Side-chain swaps in a minibinder against a Streptococcus PfkB family carbohydrate kinase

The target kinase sequence, possibly a single domain of the protein: MSKIVVVGSISMDLVMRTKRIPEGGETIFGDSFNIVPGGKGANQAVAIGRLSSVEDNIYIFGNVGEDIFSADLLSNLQNNDISTAYVGTVPQSTGVAQITLYGGDNRIIYYPGANREFN

The starting minibinder, 72 residues long: GESYVASVFRLDGKYEVRIYFSEDEGDNIVTIAVRDLADEDEDDFEEFEVEAEPYNLADVVVESTRDYVRSR

In silico complex, binder last:
Amino acid sequence: MSKIVVVGSISMDLVMRTKRIPEGGETIFGDSFNIVPGGKGANQAVAIGRLSSVEDNIYIFGNVGEDIFSADLLSNLQNNDISTAYVGTVPQSTGVAQITLYGGDNRIIYYPGANREFN
Amino acid sequence: GESYVASVFRLDGKYEVRIYFSEDEGDNIVTIAVRDLADEDEDDFEEFEVEAEPYNLADVVVESTRDYVRSR
Repeated sequence: MSKIVVVGSISMDLVMRTKRIPEGGETIFGDSFNIVPGGKGANQAVAIGRLSSVEDNIYIFGNVGEDIFSADLLSNLQNNDISTAYVGTVPQSTGVAQITLYGGDNRIIYYPGANREFN
Repeated sequence: GESYVASVFRLDGKYEVRIYFSEDEGDNIVTIAVRDLADEDEDDFEEFEVEAEPYNLADVVVESTRDYVRSR
């Protein structure tokens, strides 16, 4: 049994699938929209949990905000057997990645939010 | 400057694995460093890089690491 520590970002991915990017001022319909837990730190912790022994204890050090995303992000980590005991809650928005997928390509707008508190 | 984060863990009771990535936007490179625990030199890591998008990072890292250790 080991304690494994991951330090990194915790964020929510807002994933829109579309056929194309709209022009300025244009409204188009997206094909699908999904809200998915993300963050390089959080996703790495999940990877480590899949590679390491089931008896290992995995901890993530990072920050979330005080908003509707933070509870879902903490629950996702816990459901993947990652301890959130060292996740801070800070007075900033939870990090968000706005991801548009179209034609095999992507556009990502990332707002670090609470993740800035660890720089 | 760039920010790098390393995670250190044991794999199959035989390897020490370190994973490095940057929190910089647009940096999709993950470096995986592996050392056989039987090696006396605690700095003798073999490193390789993989490119991972945020949405597939966990899958890419797991598959790449397992493929590497199985090839040894």

The site centred on a helical stretch of the target, running from polar K40, N43 and Q44 through hydrophobic V46, A47 and I48 to R50 and L51. It also took in the target's K3 to V7 strand, loop residue S9 and strand residues such as N106, I108 and Y110. The binder met this surface with a helix, two strands and several loops. All structures and changes in binding described here were computed, and none was measured.

Round 1 made the swap F21V in a binder loop, and predicted binding was improved over the starting design. The phenylalanine had rested against target K40 and Q44. Valine kept the Q44 contact, while binder Y55 newly reached target I99, so the smaller side chain may have let the binder settle more comfortably. This variant became the running best.

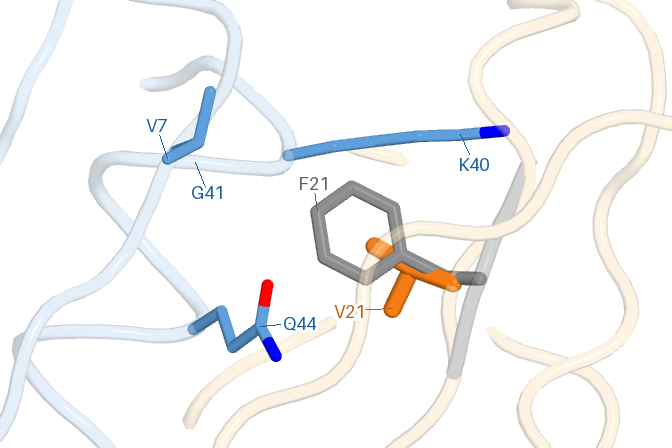
F21V near target K40 and Q44, with the old side chain in gray, the new one in orange and target residues in blue. Each close-up shows one of several predicted models, with close polar atoms joined by dashes; some don't hold up in repeat predictions, and the text doesn't count them.

E53Q, in round 2, also improved predicted binding and was kept. The loop glutamate had only grazed target N106 and I108, whereas glutamine formed a hydrogen bond to N106. An amide can donate hydrogen bonds as well as accept them, which probably made it a better partner for asparagine.

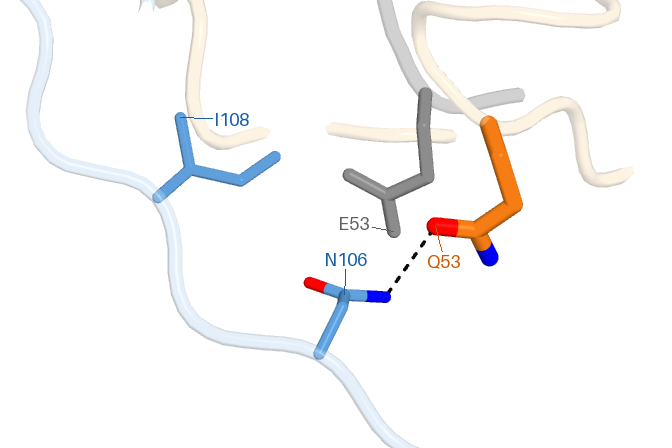
E53Q beside target N106 and I108.

Round 3 tried E25D, and predicted binding was reduced. In its loop, E25 had hydrogen-bonded to target S9 and lain against target K40 and Y110. Aspartate retained only the Y110 contact. It has the same charge but is one carbon shorter, suggesting that reach mattered here. E25 stayed.

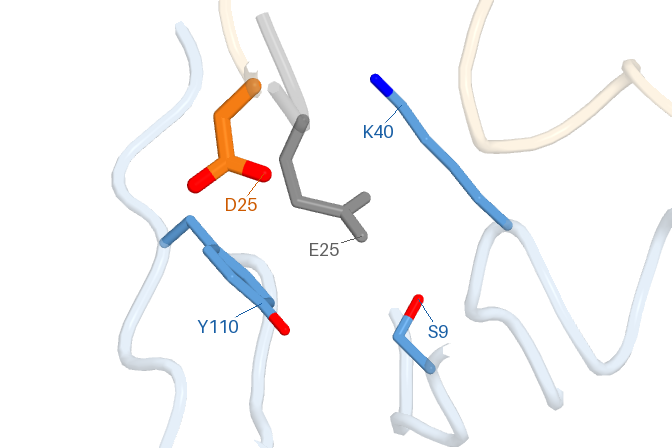
E25D with target S9, K40 and Y110.

With A58W in round 4, the design was expected to be a far weaker binder and was set aside. A58, on the binder helix, had sat against target V46 and A47. The variant could not be placed reliably on the target, so its contacts were unknown, but tryptophan was probably too bulky for the space between the helices.

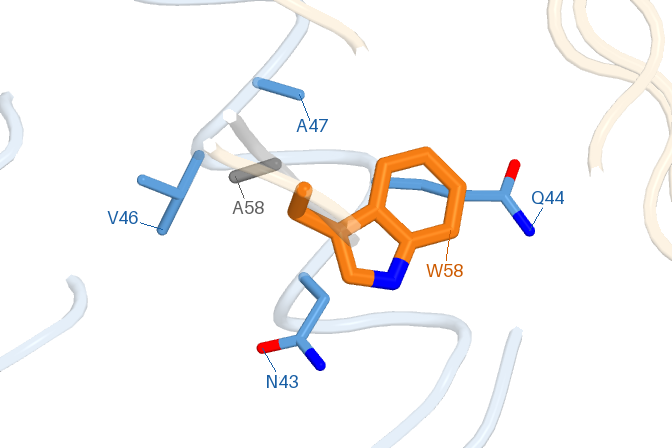
A58W with target N43, Q44, V46 and A47.

Round 5 tested I19S/D59N, which greatly reduced predicted binding. Binder strand residue I19 had leaned on target Q44 and made a backbone hydrogen bond to it, while helix residue D59 had formed a salt bridge with target R50. No dependable model of the complex emerged. Losing the hydrophobic bulk, the negative charge or both could have been responsible, and neither swap was kept.

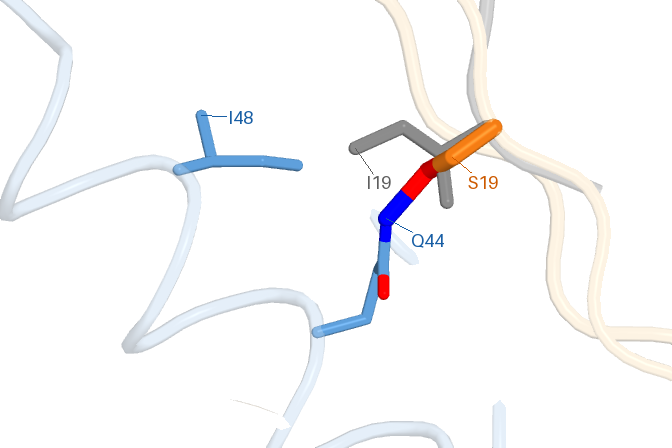
I19S near target Q44 and I48.

In round 6, A58R left predicted binding greatly reduced, and the binder's position was uncertain. Arginine is flexible, but it would have had to fit a long, charged side chain where a methyl group had met target V46 and A47, near the like charge of target R50. The running best was retained.

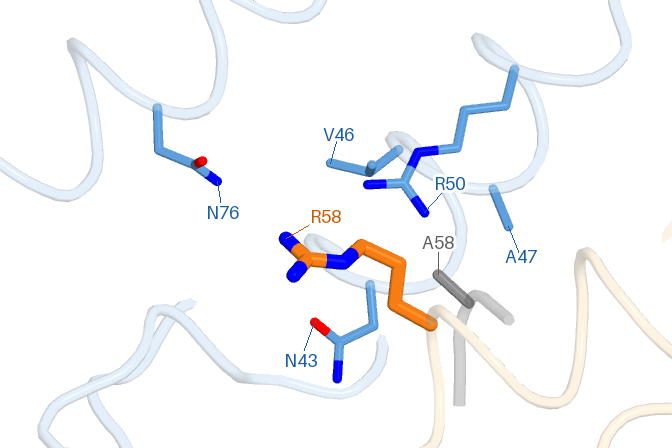
A58R with target N43, V46, A47 and R50.

The A58G variant of round 7 was expected to be a much weaker binder, and it too lacked a trustworthy placement. Glycine removes the methyl group and tends to destabilize helices. Taken with the tryptophan and arginine results, this suggested that alanine both filled a tight space and supported the binder helix. A58 remained.

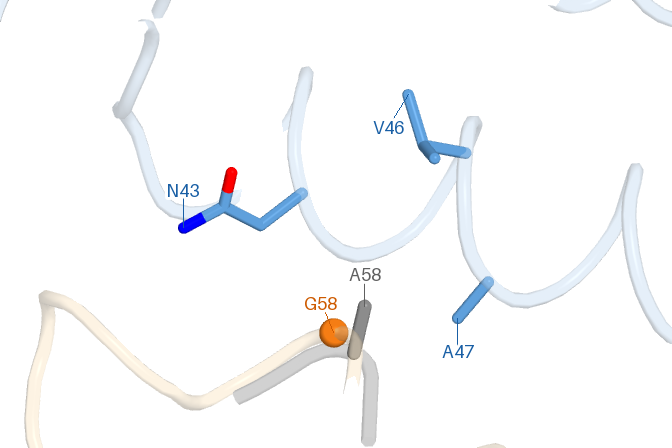
A58G with target N43, V46 and A47.

Round 8 introduced V5R/L57M, and predicted binding was improved. Binder loop position 5 touched target V7 both before and after. On the binder helix, L57 had contacted only target N43, while the more flexible methionine extended across K40, N43 and Q44. Binder S7 also gained a hydrogen bond to the backbone of target V5. Broader packing by methionine was a plausible cause, but the swaps were not tested apart. Both were carried forward.

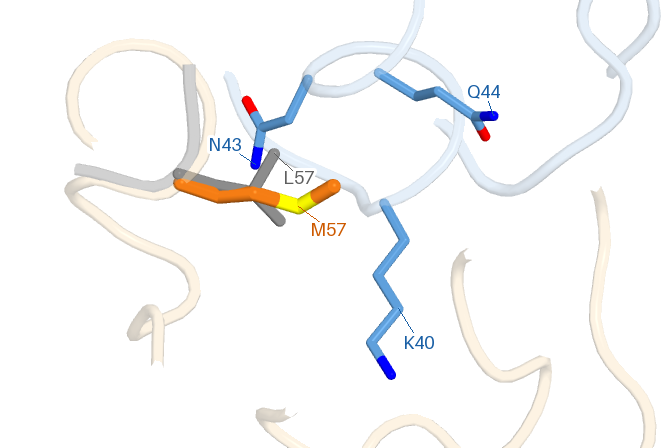
L57M with target K40, N43 and Q44.

V21S/S22T, in round 9, reduced predicted binding. In this loop, serine replaced valine's packing against target K40 and Q44 with a hydrogen bond to Q44. Threonine preserved the backbone hydrogen bond from position 22 to K40 and added a side-chain one, but binder I19 lost its backbone bond to Q44. The new polar contacts apparently did not repay what was lost, although neither swap could be blamed alone. The pair was dropped.

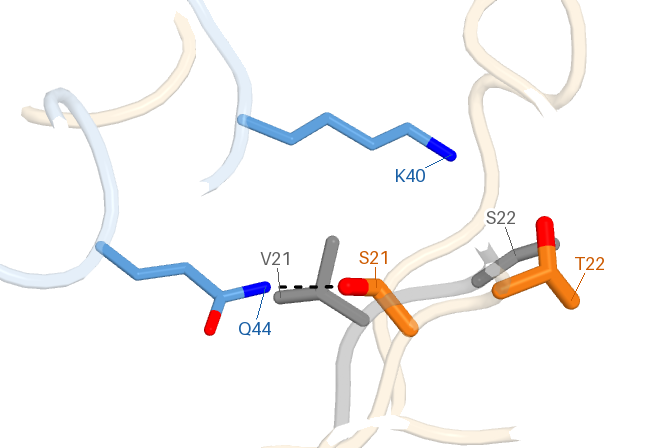
V21S/S22T beside target K40 and Q44.

Round 10 made V21I, giving a design expected to be a weaker binder than the running best. Isoleucine touched target K40 and Q44 as valine had, but binder M57 lost contact with Q44. Since valine had also outperformed phenylalanine, extra bulk here may have disturbed neighbouring packing. V21 was retained.

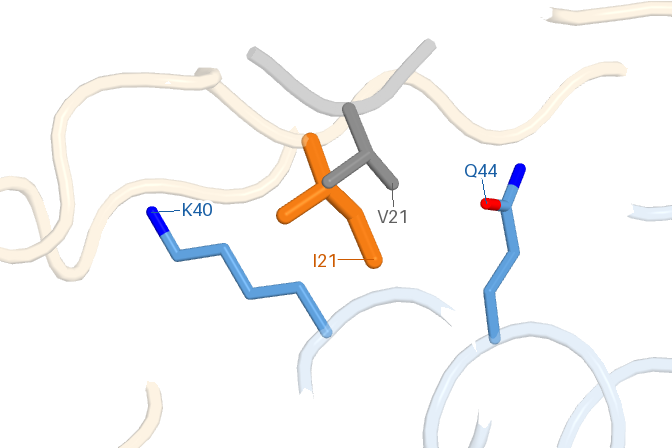
V21I beside target K40 and Q44.

After S7R/D27I in round 11, predicted binding was sharply reduced. Binder S7 had hydrogen-bonded to target Q44 and the V5 backbone, whereas arginine lay against target V6 and I48 and bonded to the V7 backbone. Binder position 27 gave up its backbone hydrogen bond to target K40 and merely brushed N106. Binder S22 and D24 lost their backbone bonds to K40 too, and E25 lost its bond to target S9. Disruption of this loop probably outweighed a new salt bridge from binder E23 to K40 and a contact between binder Y55 and target V15. Both loop swaps were discarded, their separate effects unknown.

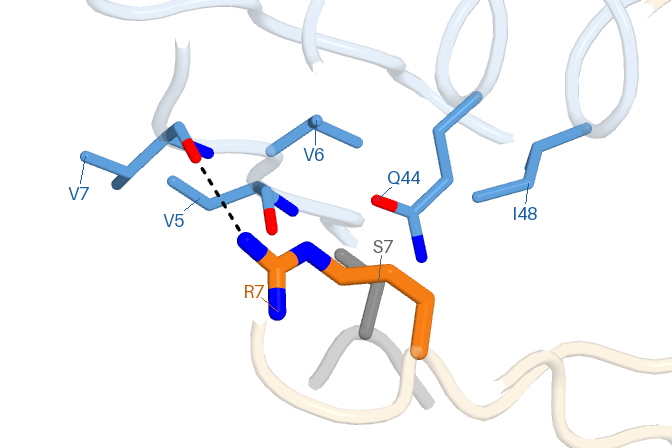
S7R with target V5, V6, V7, Q44 and I48.

Round 12 combined S7K/A58L, and the result was expected to be a far weaker binder. No reliable pose showed what became of the hydrogen bonds from binder S7, or of the contact between binder A58 and target V46. Crowding by leucine would fit the earlier results at position 58, though lysine may have contributed. Neither went forward.

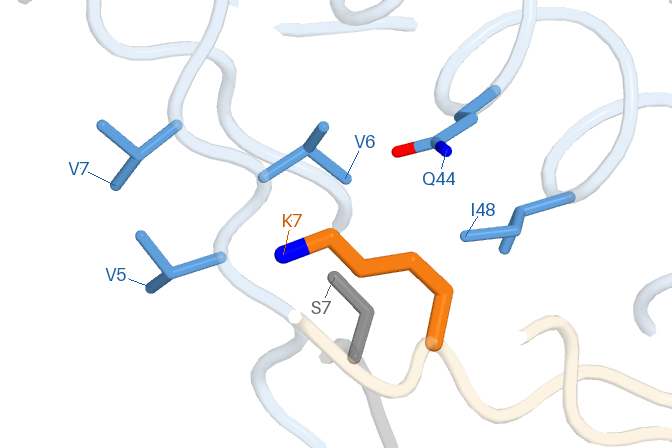
S7K with target V5, V6, V7, Q44 and I48.

V8A, in round 13, improved predicted binding and joined the running best. This loop position hardly reached target I4 with either side chain, so its own contacts did not explain the gain. Elsewhere, binder Y4 came against target S9 and K40, and binder R5 formed a backbone-to-backbone hydrogen bond with target V7. Binder E25 lost its bond to S9, and M57 its contact with K40. The smaller residue may have helped the binder's N-terminal segment align with the target strand.

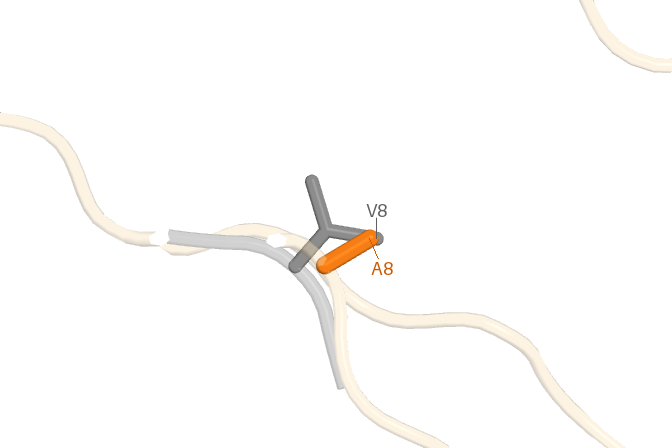
V8A, with no target residue close enough to be drawn.

Round 14 tested A6L, and predicted binding was essentially unchanged. The loop alanine had touched target V6, while leucine touched target V5. Binder Y4 shifted from target G8, S9 and K40 to K3 and V5, and binder E2 gained a salt bridge with K3. One set of contacts seemed to have been traded for another of similar worth, and A6 stayed.

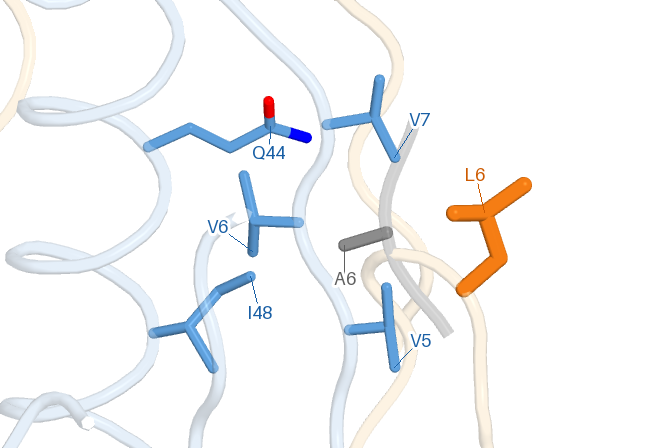
A6L near target V5, V6 and V7.

R5E, in round 15, likewise left predicted binding about the same and was not adopted. Both residues made the backbone-to-backbone hydrogen bond with target V7. Tolerance of a charge reversal suggested that the main chain mattered more here than the side chain's charge.

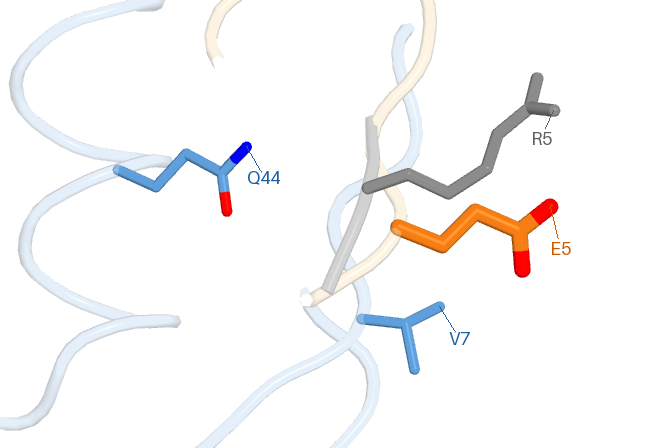
R5E with target V7 and Q44.

Round 16 placed L11H on the binder's first strand, and the design was expected to be a stronger binder. Leucine had simply rested on target L51. Histidine kept that contact and added a hydrogen bond to the L51 backbone, a combination that likely suited the end of the target helix. Binder R5 and I19 gained packing against target V7 and Q44 respectively, and binder E25 regained its bond to target S9. Binder Y4 lost its packing with S9, as did R66 with L51. H11 was carried forward.

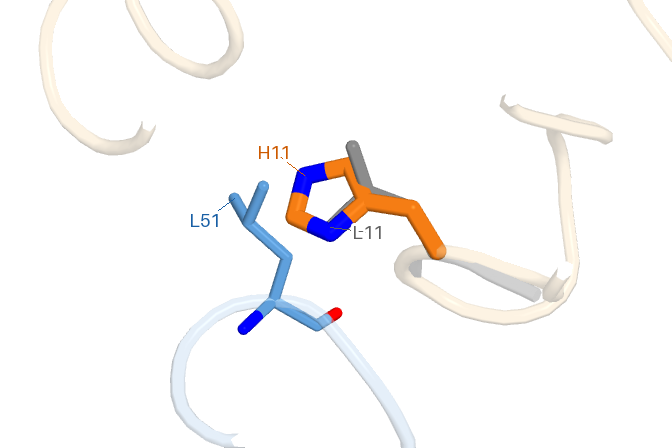
L11H beside target L51.

With S7A in round 17, predicted binding was reduced. Serine had touched target I4 and bonded to the target V5 backbone through both its main chain and its hydroxyl, whereas alanine made only glancing contacts. Binder Y4 also came away from target V7, G8 and K40, although binder R5 gained a hydrogen bond to the V7 backbone. The hydroxyl probably helped hold this whole segment against the target strand. S7 was kept.

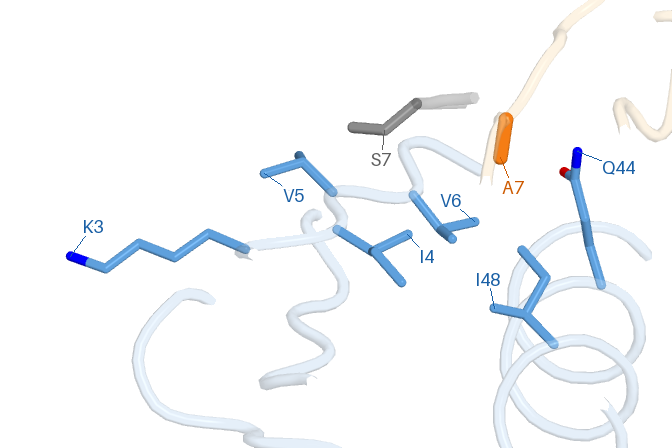
S7A with target I4, V5, V6, Q44 and I48.

Round 18 made R10L, which greatly reduced predicted binding. This strand arginine had only skimmed target L51, S52 and S53. Leucine settled against L51 and binder A8 reached target I48, but binder R5 lost its backbone pairing and packing with target V7, and Y4 lost target K40. The added hydrophobic contact may have come at the cost of displacing the N-terminal segment. R10 remained.

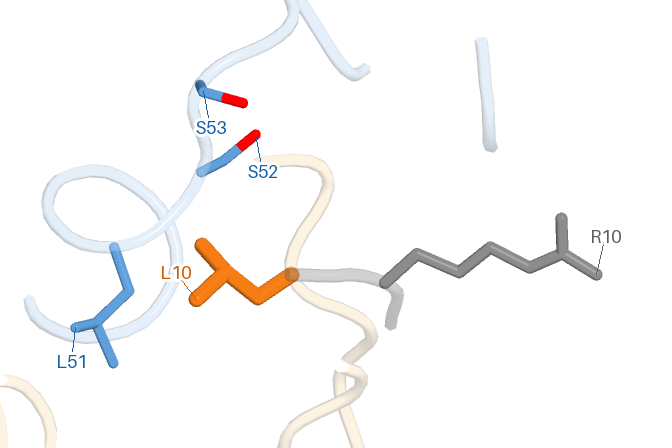
R10L with target L51, S52 and S53.

V61I, in round 19, left predicted binding effectively unchanged. Either helix residue lay against target A47, so the extra carbon found no new partner, and binder M57 lost its contact with target Q44. The running best kept V61.

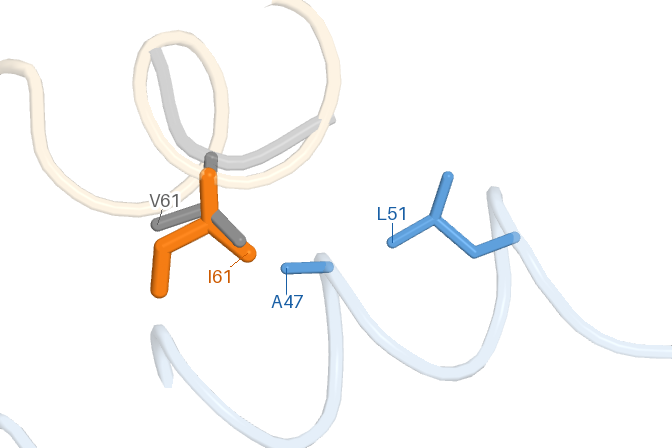
V61I with target A47 and L51.

The best design overall came from round 16 and carried V5R/V8A/L11H/F21V/E53Q/L57M. It was expected to be a far stronger binder than the starting design, and its interface was modelled with confidence.

Its sequence: GESYRASAFRHDGKYEVRIYVSEDEGDNIVTIAVRDLADEDEDDFEEFEVEAQPYNMADVVVESTRDYVRSR

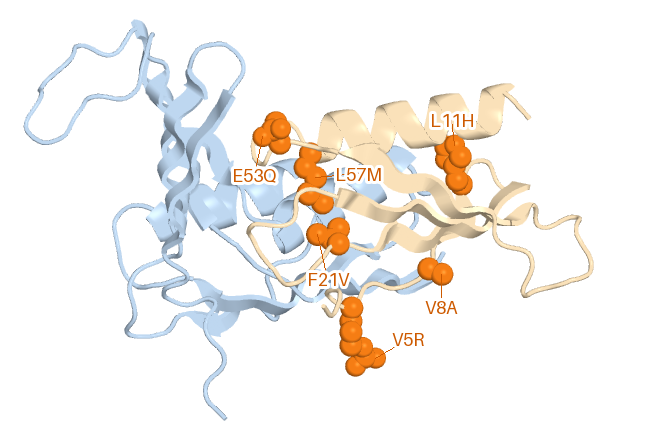
The whole final complex, with the target in pale blue, the binder in pale orange and the side chains that differ from the start as orange spheres.

Against the target helix, the predictions favored a close, largely hydrophobic fit. Binder position 58 needed alanine among the residues tried, with M57 over target N43 and Q44, and valine or isoleucine at 61 over target A47. Binder F9, V62 and T65 gathered around target L51, where histidine at binder position 11 supplied both packing and a hydrogen bond. Binder I19 against target Q44 and the salt bridge from D59 to target R50 appeared worth preserving, though they were only changed together.

Around that core, the predictions favored serine at binder position 7 to bond with the target strand, alanine at 8, and backbone pairing at 5, where either charge was tolerated. They also favored compact valine at 21, a long glutamate at 25 to reach target S9, glutamine at 53 for target N106, and an undisturbed loop offering the backbones of S22, D24 and D27 to target K40. They argued against bulk or glycine at 58, larger residues at 21, removing the hydroxyl at 7, and leucine in place of R10, even though that arginine scarcely met the target.